Biochemist: The target is a polymer-forming cytoskeletal protein: MGKRTDFSKFDKIETVLQPGTVLDGTLKFKKPLKIRGNFSGEIDSEAVLYVDEGAEIKADINARIVIISGRVTGNVTASERIEILSGGKVRGDLIASKVRIADEVEFSGQCRMIKDPETLDIFSAGVDKLKEIARSI

The starting nanobody, numbered sequentially, is: QVQLVESGGGLVQAGGSLRLSCAASGFTRRPSLEAWYRQAPGKEREWVAAIFLGGGEIKYADSVKGRFTISRDNAKNTVYLQMNSLKPEDTAVYYCYVNSRGSYWGQGTQVTVSA

Structural biologist: All structures and binding effects here come from computation rather than measurement.

Biochemist: What happens when the nanobody's CDR1 takes arginine 29 to histidine and serine 32 to leucine?

Structural biologist: Predicted affinity decreases sharply. In the parent sequence, Arg29 forms salt bridges with target Glu42 and Asp60, and Ser32 hydrogen-bonds to target Thr77. Histidine is mostly uncharged and leucine lacks a hydroxyl, so either could matter, but the variant cannot be placed reliably.

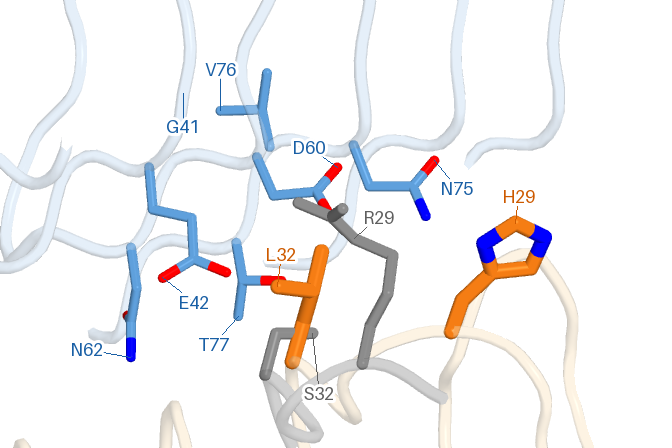
Arginine 29 to histidine and serine 32 to leucine near target Glu42, Asp60 and Thr77, with old side chains gray, new ones orange and target residues blue. In every panel, a dashed line is a polar contact in that particular model; a bond that most other predictions lack is treated as absent in the text.

Biochemist: And serine 32 to leucine with arginine 101 to histidine, in CDR3?

Structural biologist: That is predicted to be very damaging. It removes Ser32's hydroxyl and the charge pairing Arg101 with target Asp60, and no convincing binding mode emerges. Leucine remains a suspect, though it is never tested alone.

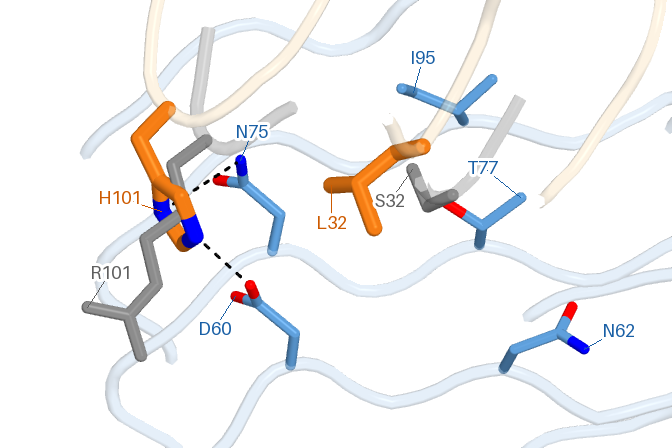
Serine 32 to leucine and arginine 101 to histidine near target Thr77 and Asp60.

Biochemist: What about arginine 30 to leucine and leucine 33 to arginine, both in CDR1?

Structural biologist: The design ranks far lower, and its placement is uncertain. Removing Arg30 should ease repulsion from target Lys28, but Leu33 grazes target Ile95 and Ile114, a greasy patch that probably suits a charge poorly.

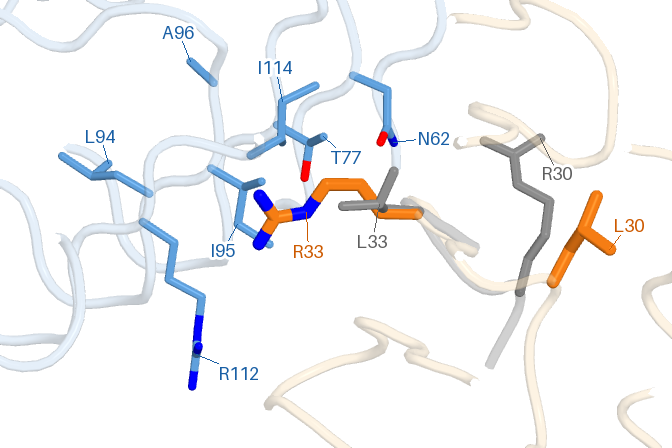
Arginine 30 to leucine and leucine 33 to arginine, overlaid on the parent's pose near target Ile95 and Ile114.

Biochemist: Suppose we combine leucine 33 to serine, lysine 59 to arginine in CDR2, and asparagine 99 to alanine in CDR3?

Structural biologist: It comes out far behind in the prediction, without a dependable pose. The parent's Lys59 hydrogen-bonds to the backbone of target Ser79, while Asn99 rests against target Ile95. Shrinking both 33 and 99 may leave Ile95 poorly covered.

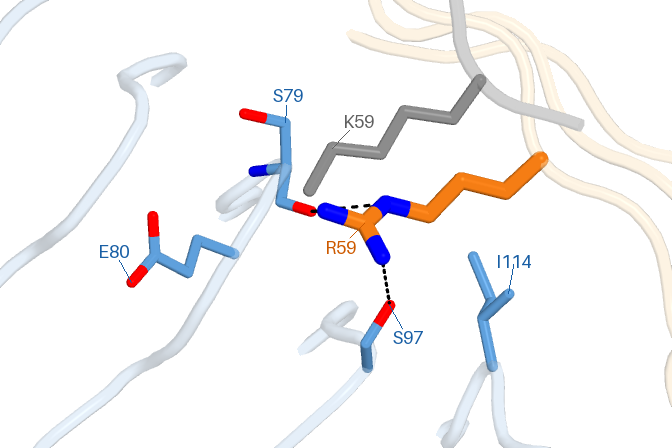
Lysine 59 to arginine near target Ser79 and Glu80.

Biochemist: How do arginine 30 to histidine and serine 32 to phenylalanine fare?

Structural biologist: They are predicted to be strongly deleterious, and the model cannot settle on a placement. A bulky ring may not fit where Ser32 meets target Thr77. The starting sequence remains the parent.

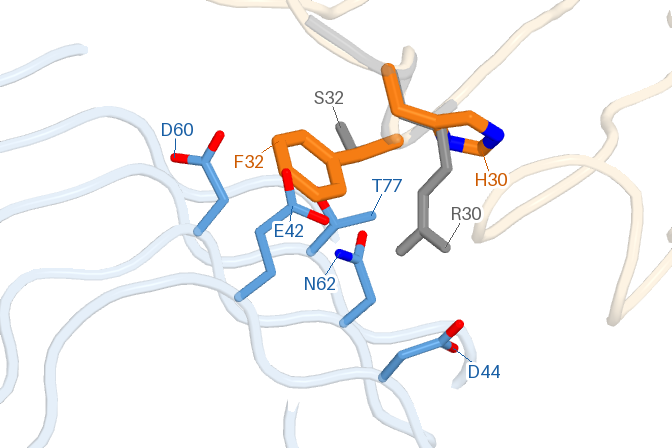
Arginine 30 to histidine and serine 32 to phenylalanine, overlaid on the parent's pose near target Asp44, Asn62 and Thr77.

Biochemist: And arginine 30 to lysine with serine 103 to aspartate, in CDR3?

Structural biologist: Predicted affinity increases, and both changes enter the parent sequence. Whereas Arg30 sits near positive target Lys28, Lys30 pairs with target Asp44. Asp103 turns serine's hydrogen bond with target Arg112 into a salt bridge, and the nanobody's Leu33 settles against target Ile114. Better charge matching plausibly explains the gain.

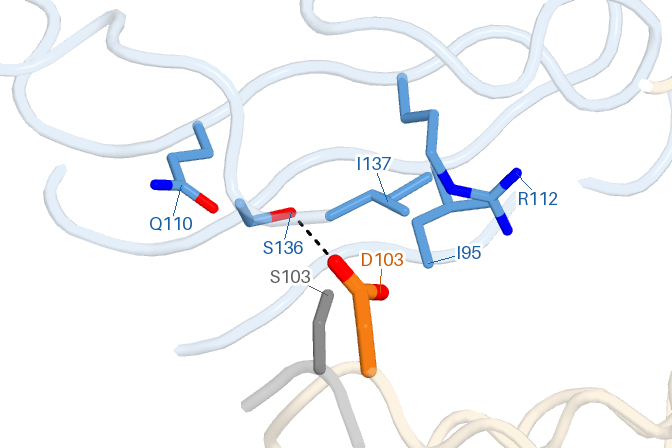
Serine 103 to aspartate near target Arg112.

Biochemist: What about glycine 55 to valine and glutamate 57 to aspartate in CDR2, plus asparagine 99 to tyrosine?

Structural biologist: The combination is predicted to be advantageous and becomes the parent sequence. Tyr99 keeps asparagine's contact with target Ile95, adds packing against target Asn75 and Arg112, and hydrogen-bonds to target Asn75 and Asp93. A ring with a polar tip suits that mixed surface. Val55 reaches target Ala63, where glycine offers no side chain, and Asp57 retains the hydrogen bond to target Ser79. The nanobody shifts, losing Lys59's backbone hydrogen bond, and no single change can claim the credit.

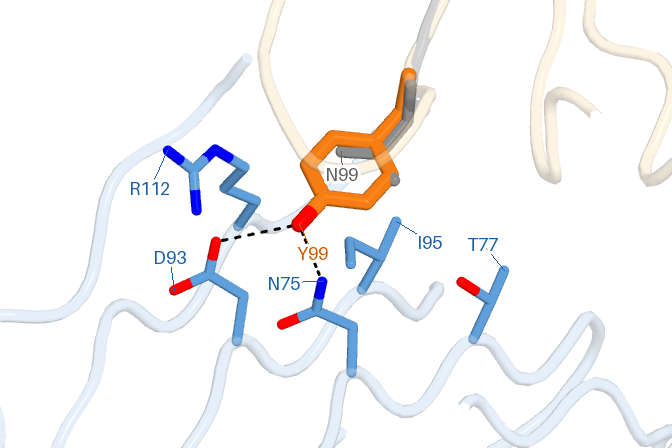
Asparagine 99 to tyrosine near target Asn75, Asp93, Ile95 and Arg112.

Biochemist: What follows from leucine 33 to serine with glycine 54 to alanine, in CDR2?

Structural biologist: A large decrease in predicted affinity. Ala54 gains packing against target Asn62, but the nanobody's Tyr99 and Asp103 stop packing against target Arg112, and Lys59 against target Ser79. Other contacts form, so the explanation is incomplete; serine may be too polar beside target Ile95 and Ile114.

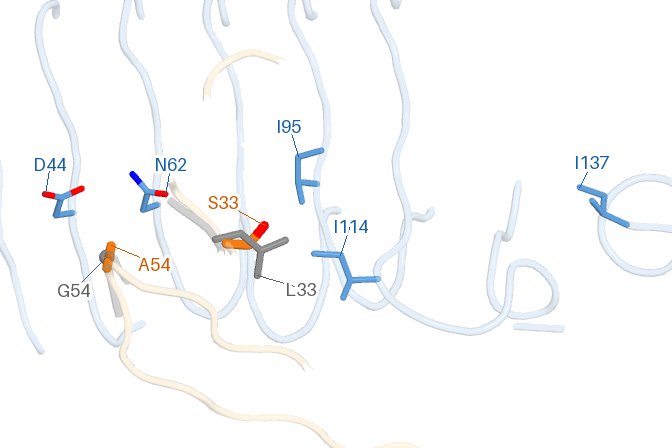
Leucine 33 to serine and glycine 54 to alanine near target Ile95, Ile114 and Asn62.

Biochemist: And aspartate 57 to asparagine with aspartate 103 to glutamate?

Structural biologist: This design ranks much lower. Asn57 still hydrogen-bonds to target Ser79 and sheds the repulsion from target Glu80, while Glu103 preserves the salt bridge to target Arg112. The contacts do not explain the drop.

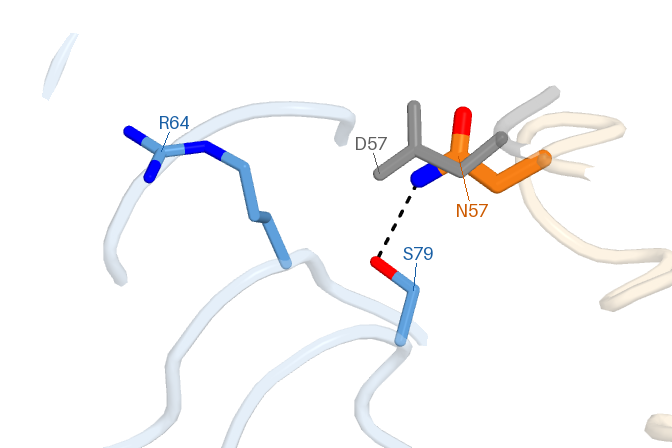
Aspartate 57 to asparagine near target Arg64 and Ser79.

Biochemist: How about glycine 54 to serine and tyrosine 99 to valine?

Structural biologist: The pair is predicted to be highly damaging. Ser54 gains a hydrogen bond to target Asp44, but the pose moves and Val99 retains only the contact with target Ile95. Losing tyrosine's reach and hydrogen bonds probably outweighs the gain.

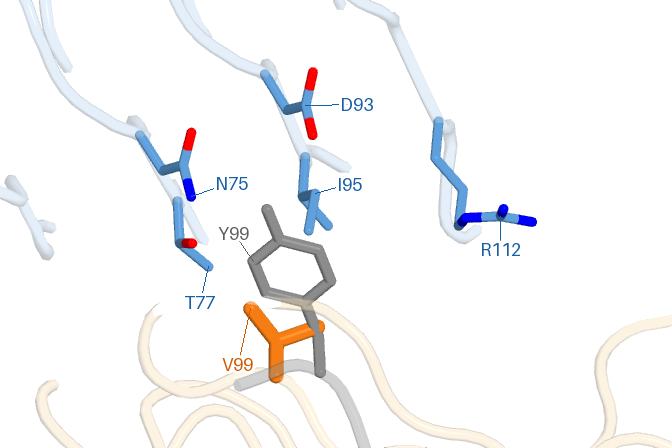
Tyrosine 99 to valine near target Asn75, Asp93 and Ile95.

Biochemist: And tyrosine 99 to histidine with arginine 101 to asparagine?

Structural biologist: It comes out behind in the prediction. In a shifted pose, His99 still lies against target Asn75 and Ile95 but lacks tyrosine's hydrogen bonds, suggesting that a ring alone is insufficient. Asn101 also gives up the salt bridge to target Asp60, with no lasting replacement.

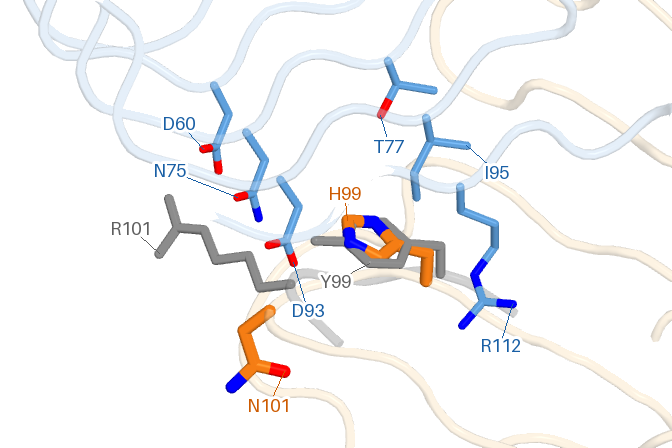
Tyrosine 99 to histidine and arginine 101 to asparagine near target Asn75, Asp93 and Asp60.

Biochemist: What do serine 32 to isoleucine and arginine 101 to leucine do?

Structural biologist: Predicted affinity decreases steeply, leaving no trustworthy pose. Hydrocarbon side chains can replace neither the hydrogen bond to target Thr77 nor the salt bridge to target Asp60.

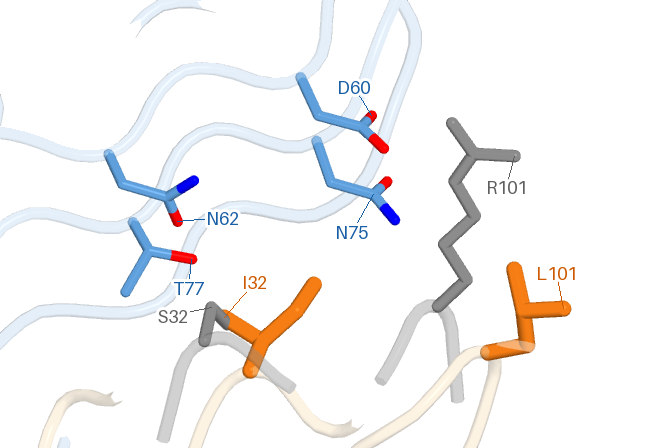
Serine 32 to isoleucine and arginine 101 to leucine near target Thr77 and Asp60.

Biochemist: Suppose we take serine 32 to threonine, phenylalanine 52 to aspartate in CDR2, and tyrosine 99 to phenylalanine?

Structural biologist: That is predicted to be severely deleterious, with the binding mode unresolved. The parent's Phe52 covers target Thr77, Ala78, Ser79 and Ile114, where a small charged group probably fits badly. Position 99 also loses its hydroxyl, so threonine cannot be judged separately.

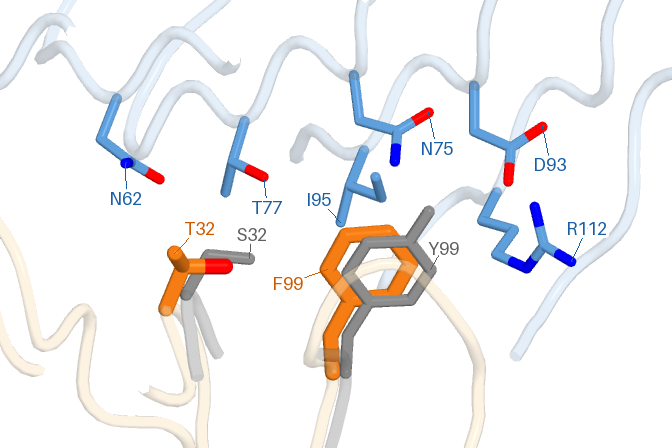
Serine 32 to threonine and tyrosine 99 to phenylalanine, overlaid on the parent's pose near target Thr77, Asn75 and Asp93.

Biochemist: And leucine 33 to valine with glycine 54 to valine?

Structural biologist: The design comes out ahead in the prediction and becomes the parent sequence. Val54 nestles against target Asp44 and Asn62, which glycine only brushes, while Val33 stays hydrophobic and lightly touches target Ile95 and Ile114. The nanobody's Tyr97 takes over packing against target Arg112 from Tyr99 and Asp103, adding a hydrogen bond, and framework Arg45 meets target Pro117. Alanine and serine at 54 also reach Asn62 in lower-ranked designs, so that contact alone seems insufficient.

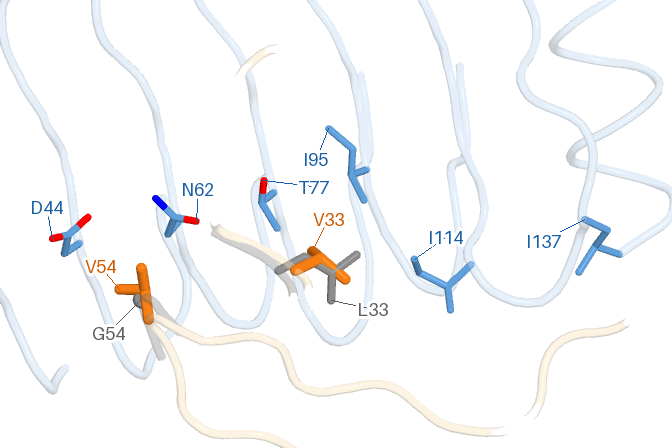
Leucine 33 to valine and glycine 54 to valine near target Ile95, Ile114, Asp44 and Asn62.

Biochemist: What about valine 54 to glutamine and arginine 101 to serine?

Structural biologist: They are predicted to be neutral, and the parent sequence stays. Gln54 packs against the same target residues as valine. Ser101 loses the salt bridge to target Asp60, perhaps offset by new contacts of the nanobody's Lys30 with target Glu42 and Val55 with target Asn62.

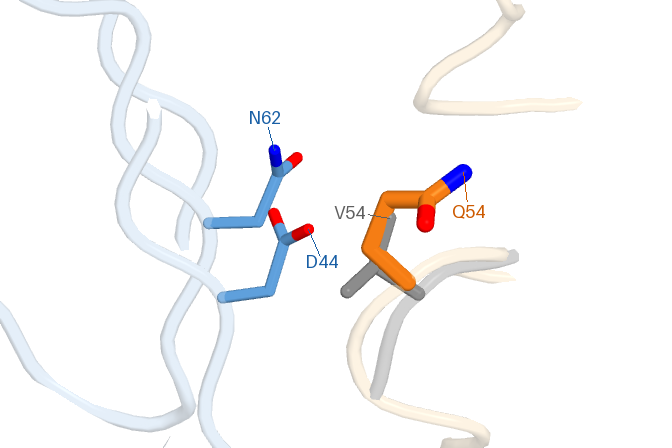
Valine 54 to glutamine near target Asp44 and Asn62.

Biochemist: Which design ranks highest overall?

Structural biologist: The one carrying Lys30, Val33, Val54, Val55, Asp57, Tyr99 and Asp103. It ranks far above the start, with a confidently predicted interface: QVQLVESGGGLVQAGGSLRLSCAASGFTRKPSVEAWYRQAPGKEREWVAAIFLVVGDIKYADSVKGRFTISRDNAKNTVYLQMNSLKPEDTAVYYCYVYSRGDYWGQGTQVTVSA

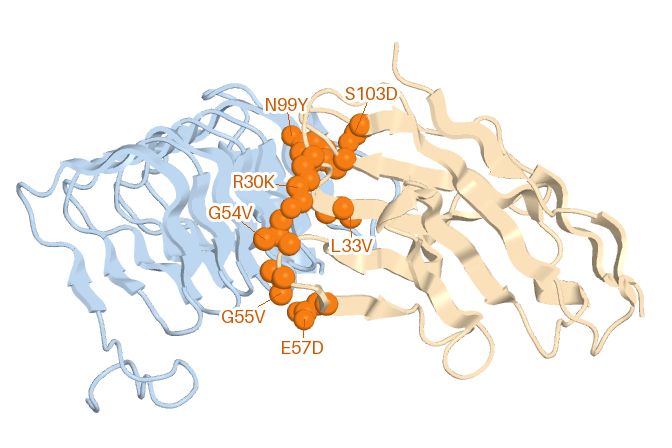
The final complex, with the target pale blue, the nanobody pale orange and side chains that differ from the start as orange spheres.

Biochemist: So what does this target want from a binder?

Structural biologist: The predictions favor hydrophobic cover around target Ile95 and Ile114, supplied by the nanobody's Trp47, Phe52, Tyr99 and a small nonpolar residue at 33. They also favor well-placed hydrogen bonds: Ser32 to target Thr77, Asp57 to target Ser79, and Tyr99 to target Asn75 and Asp93. Target Arg112 is held by Asp103, Tyr37 and Tyr97, while Lys59 and Arg101 pair with target Glu80 and Asp60, although Arg101 appears replaceable in one setting. Valine or glutamine fits at 54, and valine at 55.

The predictions argue against bulky hydrophobes at 32, polar or charged residues at 33, charge at 52, and losing the tyrosine at 99. Even conservative changes at 57 and 103 are costly in the model when combined. Every design alters several positions at once, so these preferences remain inferences.